# Reading an Acidic Patch: A Nanobody on an OB-fold Domain

The surface in question is one face of a small bacterial OB-fold domain from Comamonadaceae. Its strands present many acidic side chains, and the nearby loops add several basic ones. A nanobody, a single-domain antibody, covers this face with its three binding loops (CDR1, CDR2 and CDR3) and part of its framework. Every structure and every binding outcome below comes from a structure prediction model; nothing has been measured in a laboratory.

Target sequence: MLAGGTAFANPAHAPAAAAAPGGYAGPSSVPVSTVRQLLDSGRDDQQVRLQGRIVSHDGGKHYTFADDSGRIPVEIKARHFPPGRTVGAEQRVELHGEFEKGRHKTEVEVERLVVLN

Starting nanobody sequence: QVQLQESGGGLVQPGGSLRLSCAASGSISGDYKMGWYRQTPGNQRELVATIYYDGAIRYADSLKGRFTISRENAENTVYLQMNSLKPEDTAIYYCKYRYITSDDTIFRYWGQGTQVTVSS

Predicted structure:
Amino acid sequence: MLAGGTAFANPAHAPAAAAAPGGYAGPSSVPVSTVRQLLDSGRDDQQVRLQGRIVSHDGGKHYTFADDSGRIPVEIKARHFPPGRTVGAEQRVELHGEFEKGRHKTEVEVERLVVLN
Amino acid sequence: QVQLQESGGGLVQPGGSLRLSCAASGSISGDYKMGWYRQTPGNQRELVATIYYDGAIRYADSLKGRFTISRENAENTVYLQMNSLKPEDTAIYYCKYRYITSDDTIFRYWGQGTQVTVSS
């Protein structure tokens, strides 16, 4: 990004909803993890790839993700949802992002969402 | 509200060095970390280096030794010294600031990024 002026300085919200770079990204080399594995042994800033469902919207950009092993809060910016399509609670998805681990709080910051069949 | 300004990117020959800086304006408090990620088109962002409020530092395992993160005491600025640059270090480098409030709310801020290009 350019120095000096095009930053997301807008106080209305965090750096938002720029469209993701387009085009094919190819398969990820990051192995699929379960929520349990992340909660038990995940490292802060670890790249993650999760498969499951987004089971609730918790306000703003915050959602709850679940797989068979557990639940974890996630942050998903609007631009990461597929355009022209609704992702419901029963839709299987794959989330790509980073694990955020503080002293008392964990969350996944999502950078890409893929709808699974 | 925190605003982040990155600088120091550019074009450099293999083996060269660059120093990135990221200045934060606004309140910095609490359980925070501040550091650098990088991204190439079509790939997930990857951690480069992060420094925590208490001075602890994390590096990506593959980059330790060539890159050094630092922070001046009482400064809202972090630096990334990148030495022995290779073409595979070509990416957009983003500054990230994250803090967690006493009531466990997580705030995250990203810079707009600075391009680093390593080519012969």

Both chains are numbered sequentially, so the nanobody numbers do not follow an antibody scheme.

In the starting model, the binder meets acid with base. Lys33 in CDR1 forms salt bridges with the target's Asp44, Asp45 and Glu100. In CDR3, Lys96 pairs with target Glu100 and Glu109, Arg98 with Glu100, and Arg108 with Glu75, Glu100, Glu107 and Glu109. Binder Ile106 lies against target Lys105 and Glu107. From the framework, Tyr37, Gln44, Arg45, Leu47 and Trp110 add packing and hydrogen bonds. In CDR2, Tyr52 hydrogen-bonds to target Asp44, and Arg58 reaches that residue's backbone.

Each step below is compared with the working design, the best binder found up to that point.

## Step 1: S29G

If S29G is introduced, the predicted verdict for binding is no change, and the working design stays as it is. Ser29 sits in CDR1 and has no lasting contact with the target; nor does Gly29. The modelled pose moves a little, with binder Asp104 now against target Lys105 and Ile106 no longer against Glu107. A mutation outside the contact area probably has little to act on directly.

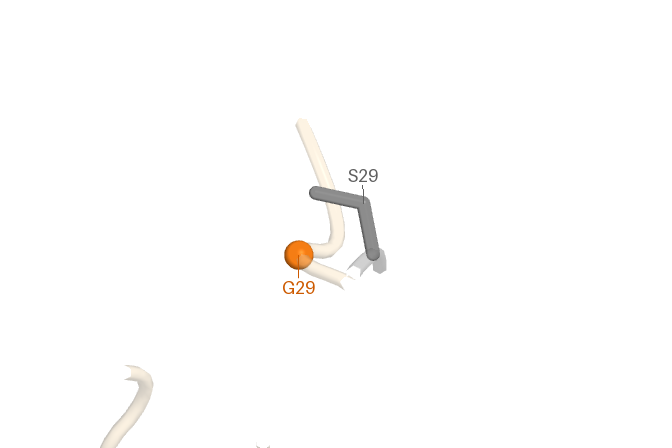
Close-up of S29G, with the old side chain in gray and the new one in orange; no target residue (blue in these views) is close enough to be drawn. These views use one predicted model apiece and draw its polar contacts as dashes; the text goes by what most predictions agree on, which may be fewer bonds.

## Step 2: R58Y

For R58Y, the model expects binding to fall, so the mutation is not kept. Arg58, in CDR2, hydrogen-bonds to the backbone of target Asp44 but also sits near Arg43, a like charge. Tyrosine removes that clash of charges, yet the model no longer settles on a reliable pose, so there are no new contacts to read. Losing the arginine's hydrogen bond may cost more than easing the repulsion gains.

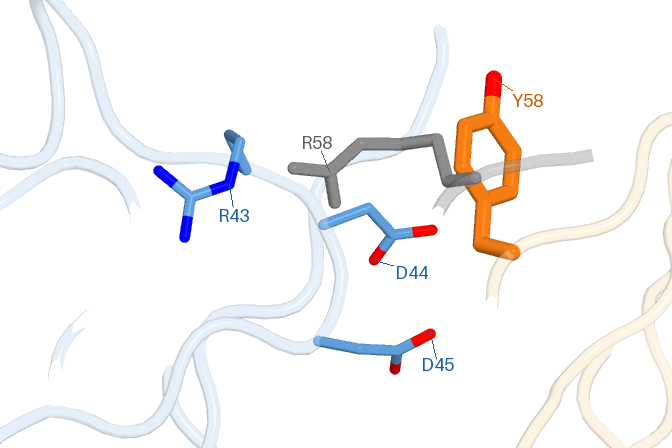
Close-up of R58Y, with target residues Arg43, Asp44 and Asp45.

## Step 3: R108G

Look at R108G and the predicted call is a large reduction in binding; the working design is unchanged. Arg108, in CDR3, forms salt bridges with target Glu75, Glu100, Glu107 and Glu109, and also rests against Glu100 and Glu109. Glycine has no side chain to do either job, and no trustworthy pose emerges. The likely reason is the loss of both charge and bulk amid four glutamates.

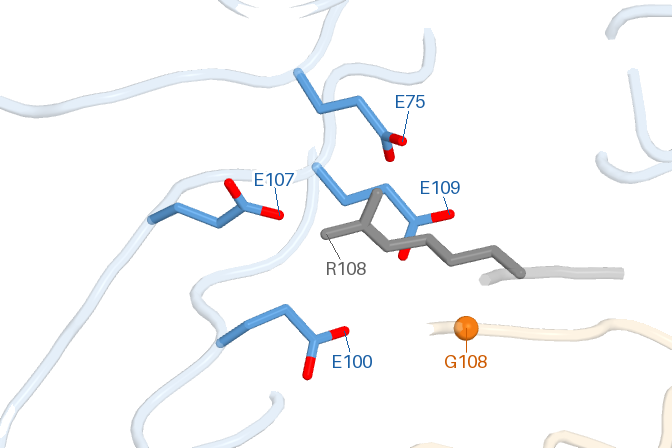
Close-up of R108G, with target residues Glu75, Glu100, Glu107 and Glu109.

## Step 4: Y109H

Carrying Y109H, the binder is predicted to be no different from the working design, which stays in place. Tyr109 is in CDR3 but makes no stable contact with the target, and His109 makes none either. The pose shifts, and binder Tyr53 gains a hydrogen bond to target Arg103. That extra contact brings no predicted benefit.

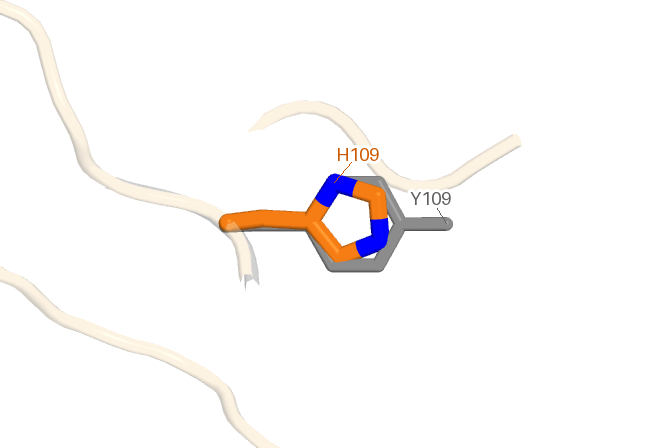
Close-up of Y109H, with the old binder laid onto the new pose; no target residue is close enough to be drawn.

## Step 5: I106L

The I106L variant is predicted to bind the target about as tightly as the working design, so it is not carried forward. Ile106, in CDR3, lies against target Lys105 and Glu107; Leu106 keeps both and adds Glu100. Elsewhere, binder Tyr53 hydrogen-bonds to Arg103, Lys96 gains a salt bridge with Asp45, and Arg98 packs against Glu100, while Arg108 gives up its own packing there. Leucine is as greasy as isoleucine and similar in size, which may be why the prediction barely moves.

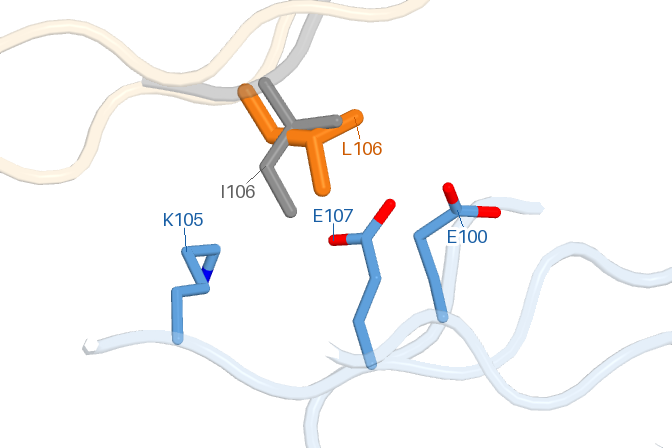
Close-up of I106L, with target residues Glu100, Lys105 and Glu107.

## Step 6: Y52W

If Y52W is introduced, the predicted verdict is impairment, and the mutation is dropped. Tyr52, in CDR2, hydrogen-bonds to target Asp44. Trp52 only grazes Asp44 and Lys101. In the shifted pose, binder Lys33 loses its salt bridge with Glu100 and Tyr37 its packing on Asp45, though Tyr37 gains a hydrogen bond to Glu98 and Asp104 comes to rest against His104 and Lys105. The larger ring probably does not make up for the lost hydrogen bond.

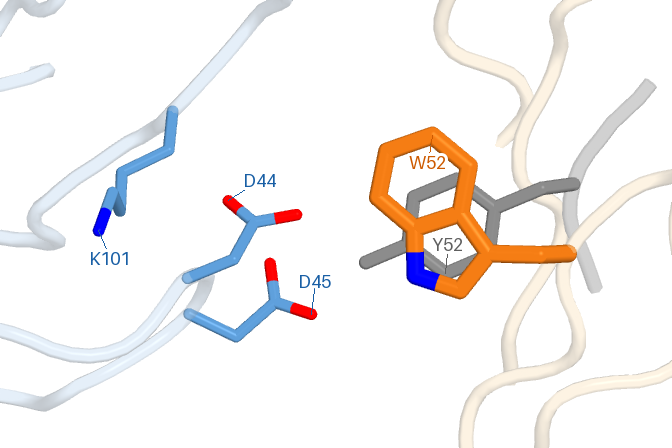
Close-up of Y52W, with target residues Asp44, Asp45 and Lys101.

## Step 7: T50Y

For T50Y, the model expects binding to fall, and the working design stands. Thr50, in CDR2, is a small residue that makes only slight contact with target Asp45. With tyrosine in its place, the model finds no pose it can commit to, so the new contacts are unknown. A plausible reading is that this spot has little room for so large a side chain.

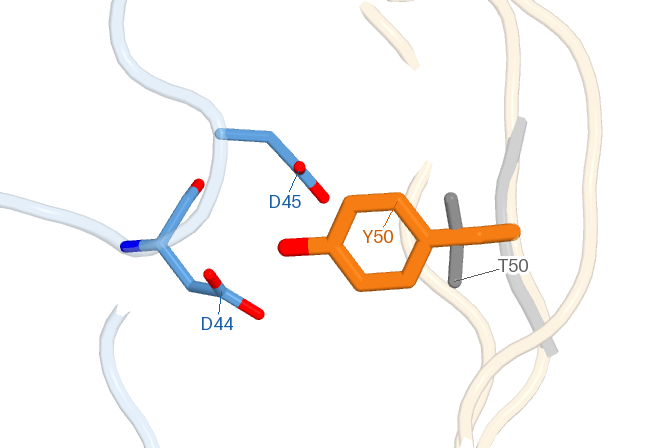
Close-up of T50Y, with the variant laid onto the earlier design's pose and target residues Asp44 and Asp45 shown.

## Step 8: I106T

Look at I106T and the predicted call is that it does nothing to binding; the working design keeps Ile106. The isoleucine's packing on target Lys105 and Glu107 is replaced by a largely polar set of contacts. The backbone of Thr106 hydrogen-bonds to Glu75 and Lys77, while its side chain hydrogen-bonds to Glu75 and Glu109 and rests against Glu109. The whole pose differs, so this is not a simple swap at a fixed position. The new polar contacts may roughly offset the lost greasy ones.

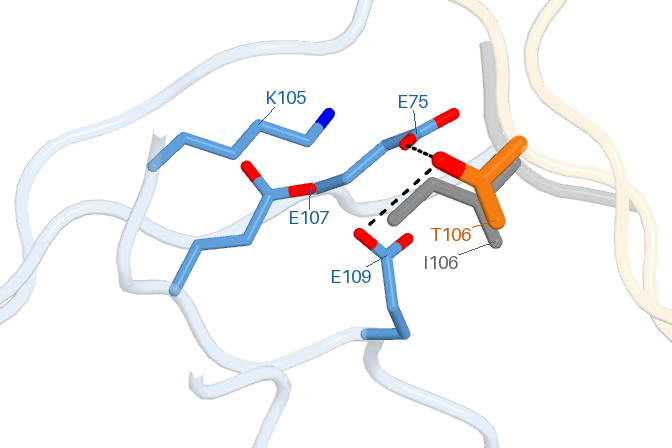
Close-up of I106T, with the old binder laid onto the new pose and target residues Glu75, Lys105, Glu107 and Glu109 shown.

## Step 9: Y109R

Carrying Y109R, the binder is probably no different from the working design, by the model's estimate, and the mutation is left out. Neither Tyr109 nor Arg109 holds a stable contact with the target, although the pose shifts slightly. Positive charge is useful only within reach of an acidic partner, and here none appears to be in reach.

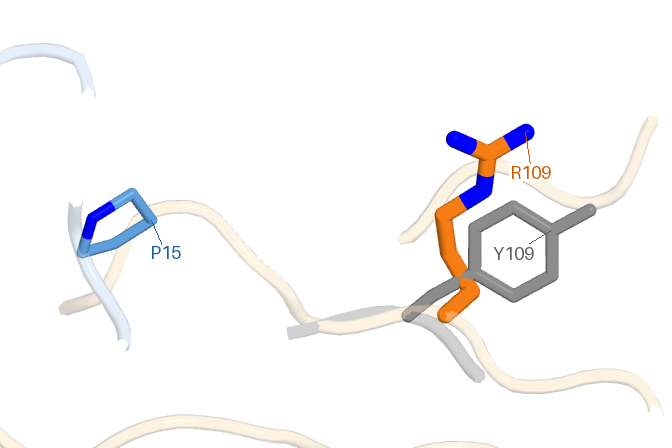
Close-up of Y109R, with target residue Pro15.

## Step 10: I106M

The I106M variant is predicted to bind the target more tightly than the working design, and it becomes the new working design. Ile106 rests against target Lys105 and Glu107; Met106 keeps those and adds Glu100 and Thr106. Binder Asp104 also comes to lie against Lys105, while Arg108 loses its packing on Glu100 but not its place in the interface. Methionine's long, flexible side chain probably lets it cover more of this surface.

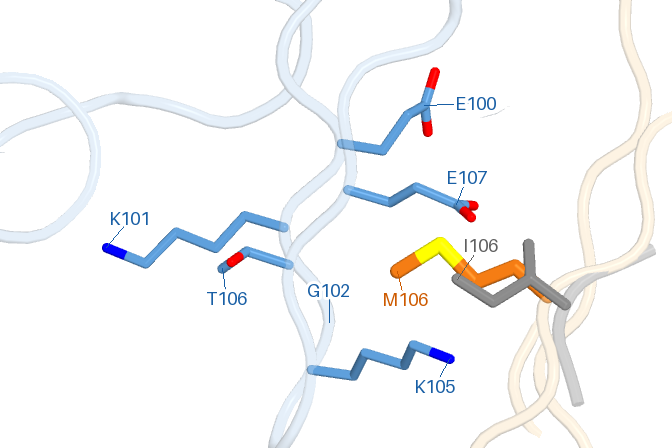
Close-up of I106M, with the old binder laid onto the new pose and target residues Glu100, Lys101, Gly102, Lys105, Thr106 and Glu107 shown.

## Step 11: R98N

If R98N is introduced, the predicted verdict is a severe impairment, and the working design keeps its arginine. Arg98, in CDR3, now forms salt bridges with target Asp44 and Glu100. Asparagine is shorter and uncharged, so it cannot form them, and the model offers no dependable pose. Losing a positive charge beside two acids is the likely cause.

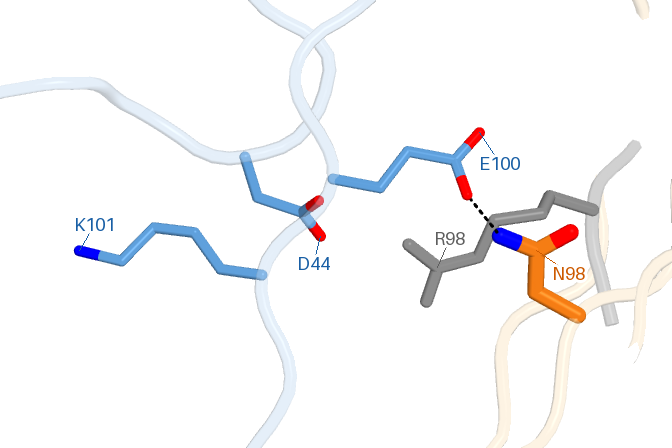
Close-up of R98N, with target residues Asp44, Glu100 and Lys101.

## Step 12: D104S

For D104S, the model expects binding to hold, and the mutation is not adopted. Asp104, in CDR3, lies against target Lys105; Ser104 makes only faint contact with His104 and Lys105. In the shifted pose, binder Arg108 gains packing on Glu75. The aspartate's contact is evidently a minor one in the model, since weakening it costs nothing visible.

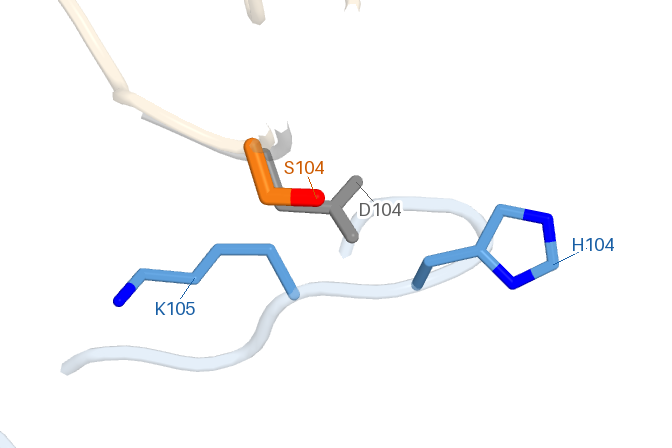
Close-up of D104S, with target residues His104 and Lys105.

## Step 13: F107I

Look at F107I and the predicted call is that it enhances binding; the working design now carries I106M + F107I. Phe107 is in CDR3, yet neither it nor Ile107 keeps a stable contact with the target. Around it, the backbone of binder Asp104 hydrogen-bonds to Lys105 and Arg108 packs on Glu75, but Arg98 loses its modelled salt bridges with Asp44 and Glu100. These mixed changes do not explain the gain.

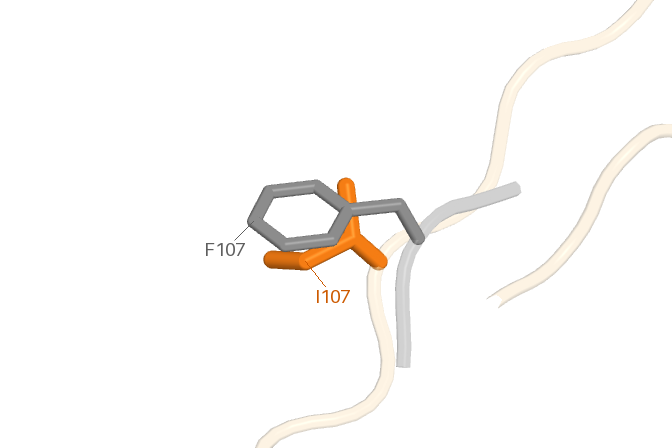
Close-up of F107I; no target residue is close enough to be drawn.

## Step 14: D104E

Carrying D104E, the binder is predicted to be no different from the working design, which keeps Asp104. The backbone hydrogen bond from Asp104 to target Lys105 disappears, and Glu104 has only light contact with His104 and Lys105. The acid is one carbon longer but has the same charge, a modest change that fits the flat result.

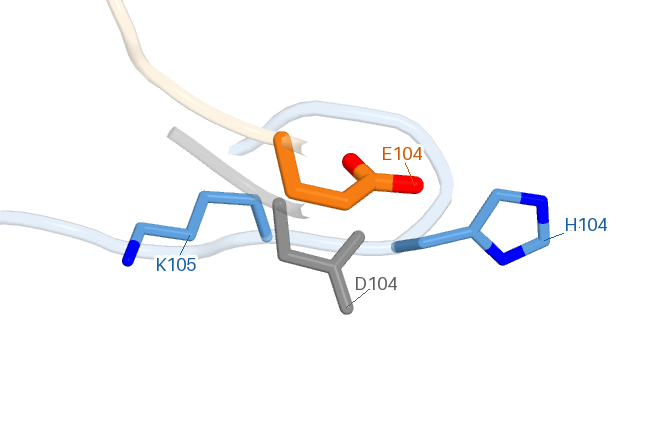
Close-up of D104E, with target residues His104 and Lys105.

## Step 15: S29G

The S29G variant, now tried alongside I106M + F107I, is predicted to bind about as tightly as the working design, so Ser29 remains. As before, neither serine nor glycine holds on to the target, and the pose shifts slightly. The CDR1 position still appears to lie outside the part of the interface that matters.

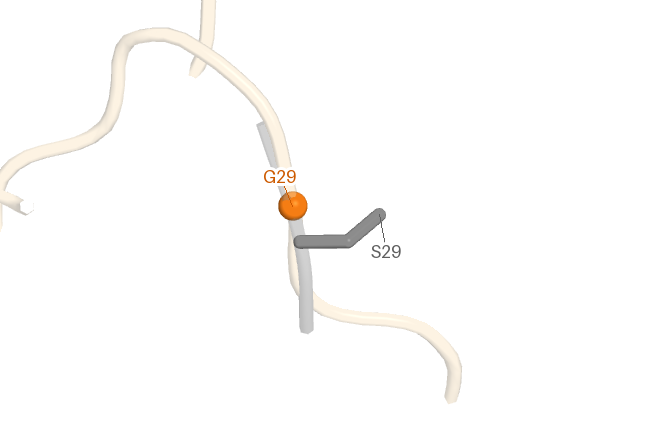
Close-up of S29G in the later working design; no target residue is close enough to be drawn.

## Step 16: M106I

If M106I is introduced, the predicted verdict is impairment, and Met106 stays. This restores the original isoleucine while keeping Ile107. Met106 rests against target Glu100, Lys105, Thr106 and Glu107; Ile106 keeps only Glu107. Binder Gln44 gains packing on His96 and Arg98 regains a salt bridge with Glu100, but Asp104 loses its backbone hydrogen bond to Lys105 and Arg108 its packing on Glu75. The shorter side chain probably covers too little of the target.

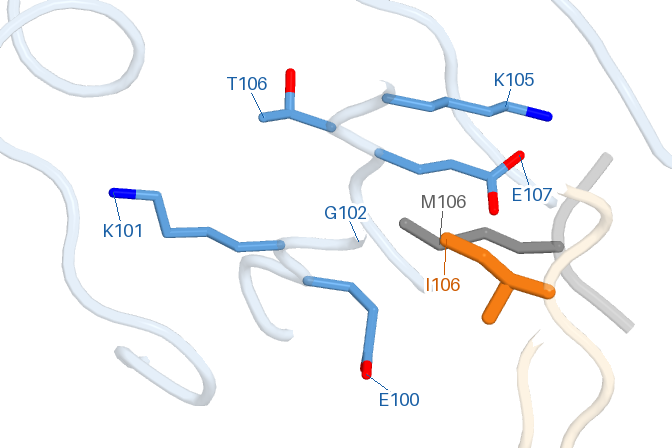
Close-up of M106I, with target residues Glu100, Lys101, Gly102, Lys105, Thr106 and Glu107.

## Step 17: R108M

For R108M, the model expects binding to fall, and the working design keeps Arg108. The arginine forms salt bridges with target Glu75, Glu100, Glu107 and Glu109 and packs on Glu75 and Glu109. Met108 packs on Glu100 and Glu109 but has no charge to offer. Binder Arg98 regains salt bridges with Asp44 and Glu100, and Gln44 packs on His96, yet the prediction still drops. Greasy contact alone is probably a poor match for these glutamates.

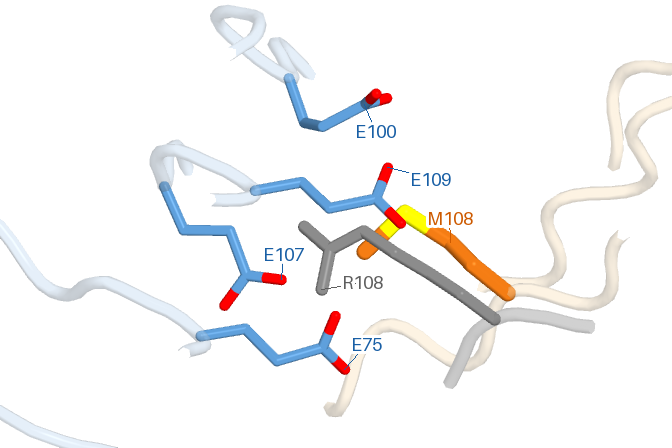
Close-up of R108M, with target residues Glu75, Glu100, Glu107 and Glu109.

## Step 18: R108Y

Look at R108Y and the predicted call is that it enhances binding, so the mutation joins the working design. Arg108's salt bridges with the four glutamates go, but Tyr108 packs on all four (Glu75, Glu100, Glu107 and Glu109) and hydrogen-bonds to Glu107. Binder Tyr37 packs on Glu98, Gln39 hydrogen-bonds to Glu111 and Gln44 packs on Val30. Lost are Tyr53's packing on Arg103, Arg58's on Arg43, and Asp104's backbone hydrogen bond to Lys105. Tyrosine probably succeeds by joining broad contact with a polar group.

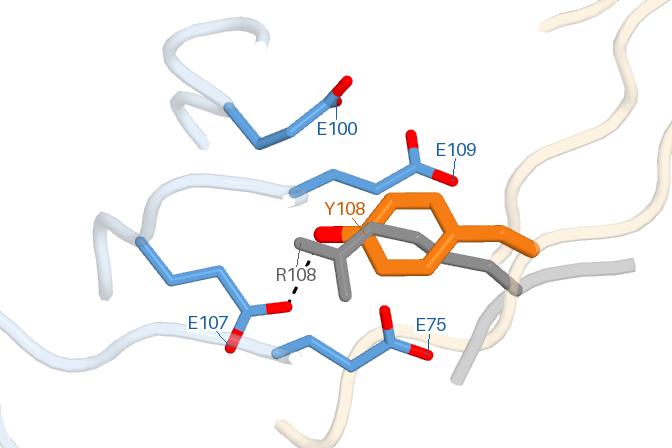
Close-up of R108Y, with target residues Glu75, Glu100, Glu107 and Glu109.

## The final design: I106M + F107I + R108Y

The best design overall carries three neighbouring CDR3 mutations, and is predicted to bind far better than the starting nanobody.

Final nanobody sequence: QVQLQESGGGLVQPGGSLRLSCAASGSISGDYKMGWYRQTPGNQRELVATIYYDGAIRYADSLKGRFTISRENAENTVYLQMNSLKPEDTAIYYCKYRYITSDDTMIYYWGQGTQVTVSS

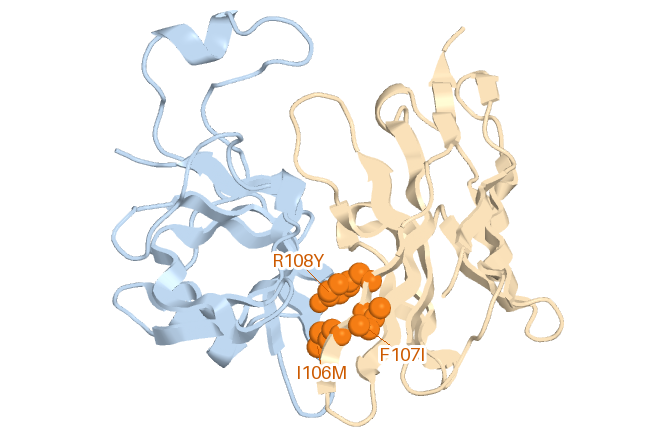
The whole final complex, with the target in pale blue, the binder in pale orange, and the side chains that differ from the start, at positions 106, 107 and 108, as orange spheres.

## What this target wants from a binder

The predictions favor a binder that answers the acidic strands with positive charge and well-placed polar contact. In the final model, Lys33, Lys96 and Arg98 form salt bridges with the target's acids, as does framework Arg45. Of these only Arg98 is tested, and asparagine there is predicted to be very damaging. Even so, its modelled bridges vanish in the favorable F107I step, so they are not a complete account of its role.

Position 108 favors a side chain that is both broad and polar. Tyrosine is predicted to be best, arginine serves well, methionine is weaker, and glycine, tried in the starting design, is very poor. Charge is therefore not essential there, but neither packing nor size alone seems to suffice.

Position 106 favors long, flexible methionine. It is predicted to beat isoleucine in two backgrounds, while leucine and threonine merely match isoleucine in the starting design. At 107, isoleucine is preferred to phenylalanine for reasons the contacts do not show.

In CDR2, the predictions favor keeping Tyr52 and Arg58, which hydrogen-bond to Asp44, and keeping Thr50 small, though each rests on a single substitution. Positions 29, 104 and 109 tolerate every change tried, so they offer little leverage. What to avoid is extra bulk at 50 or 52, loss of charge at 98, and a side chain at 108 that is absent or purely greasy.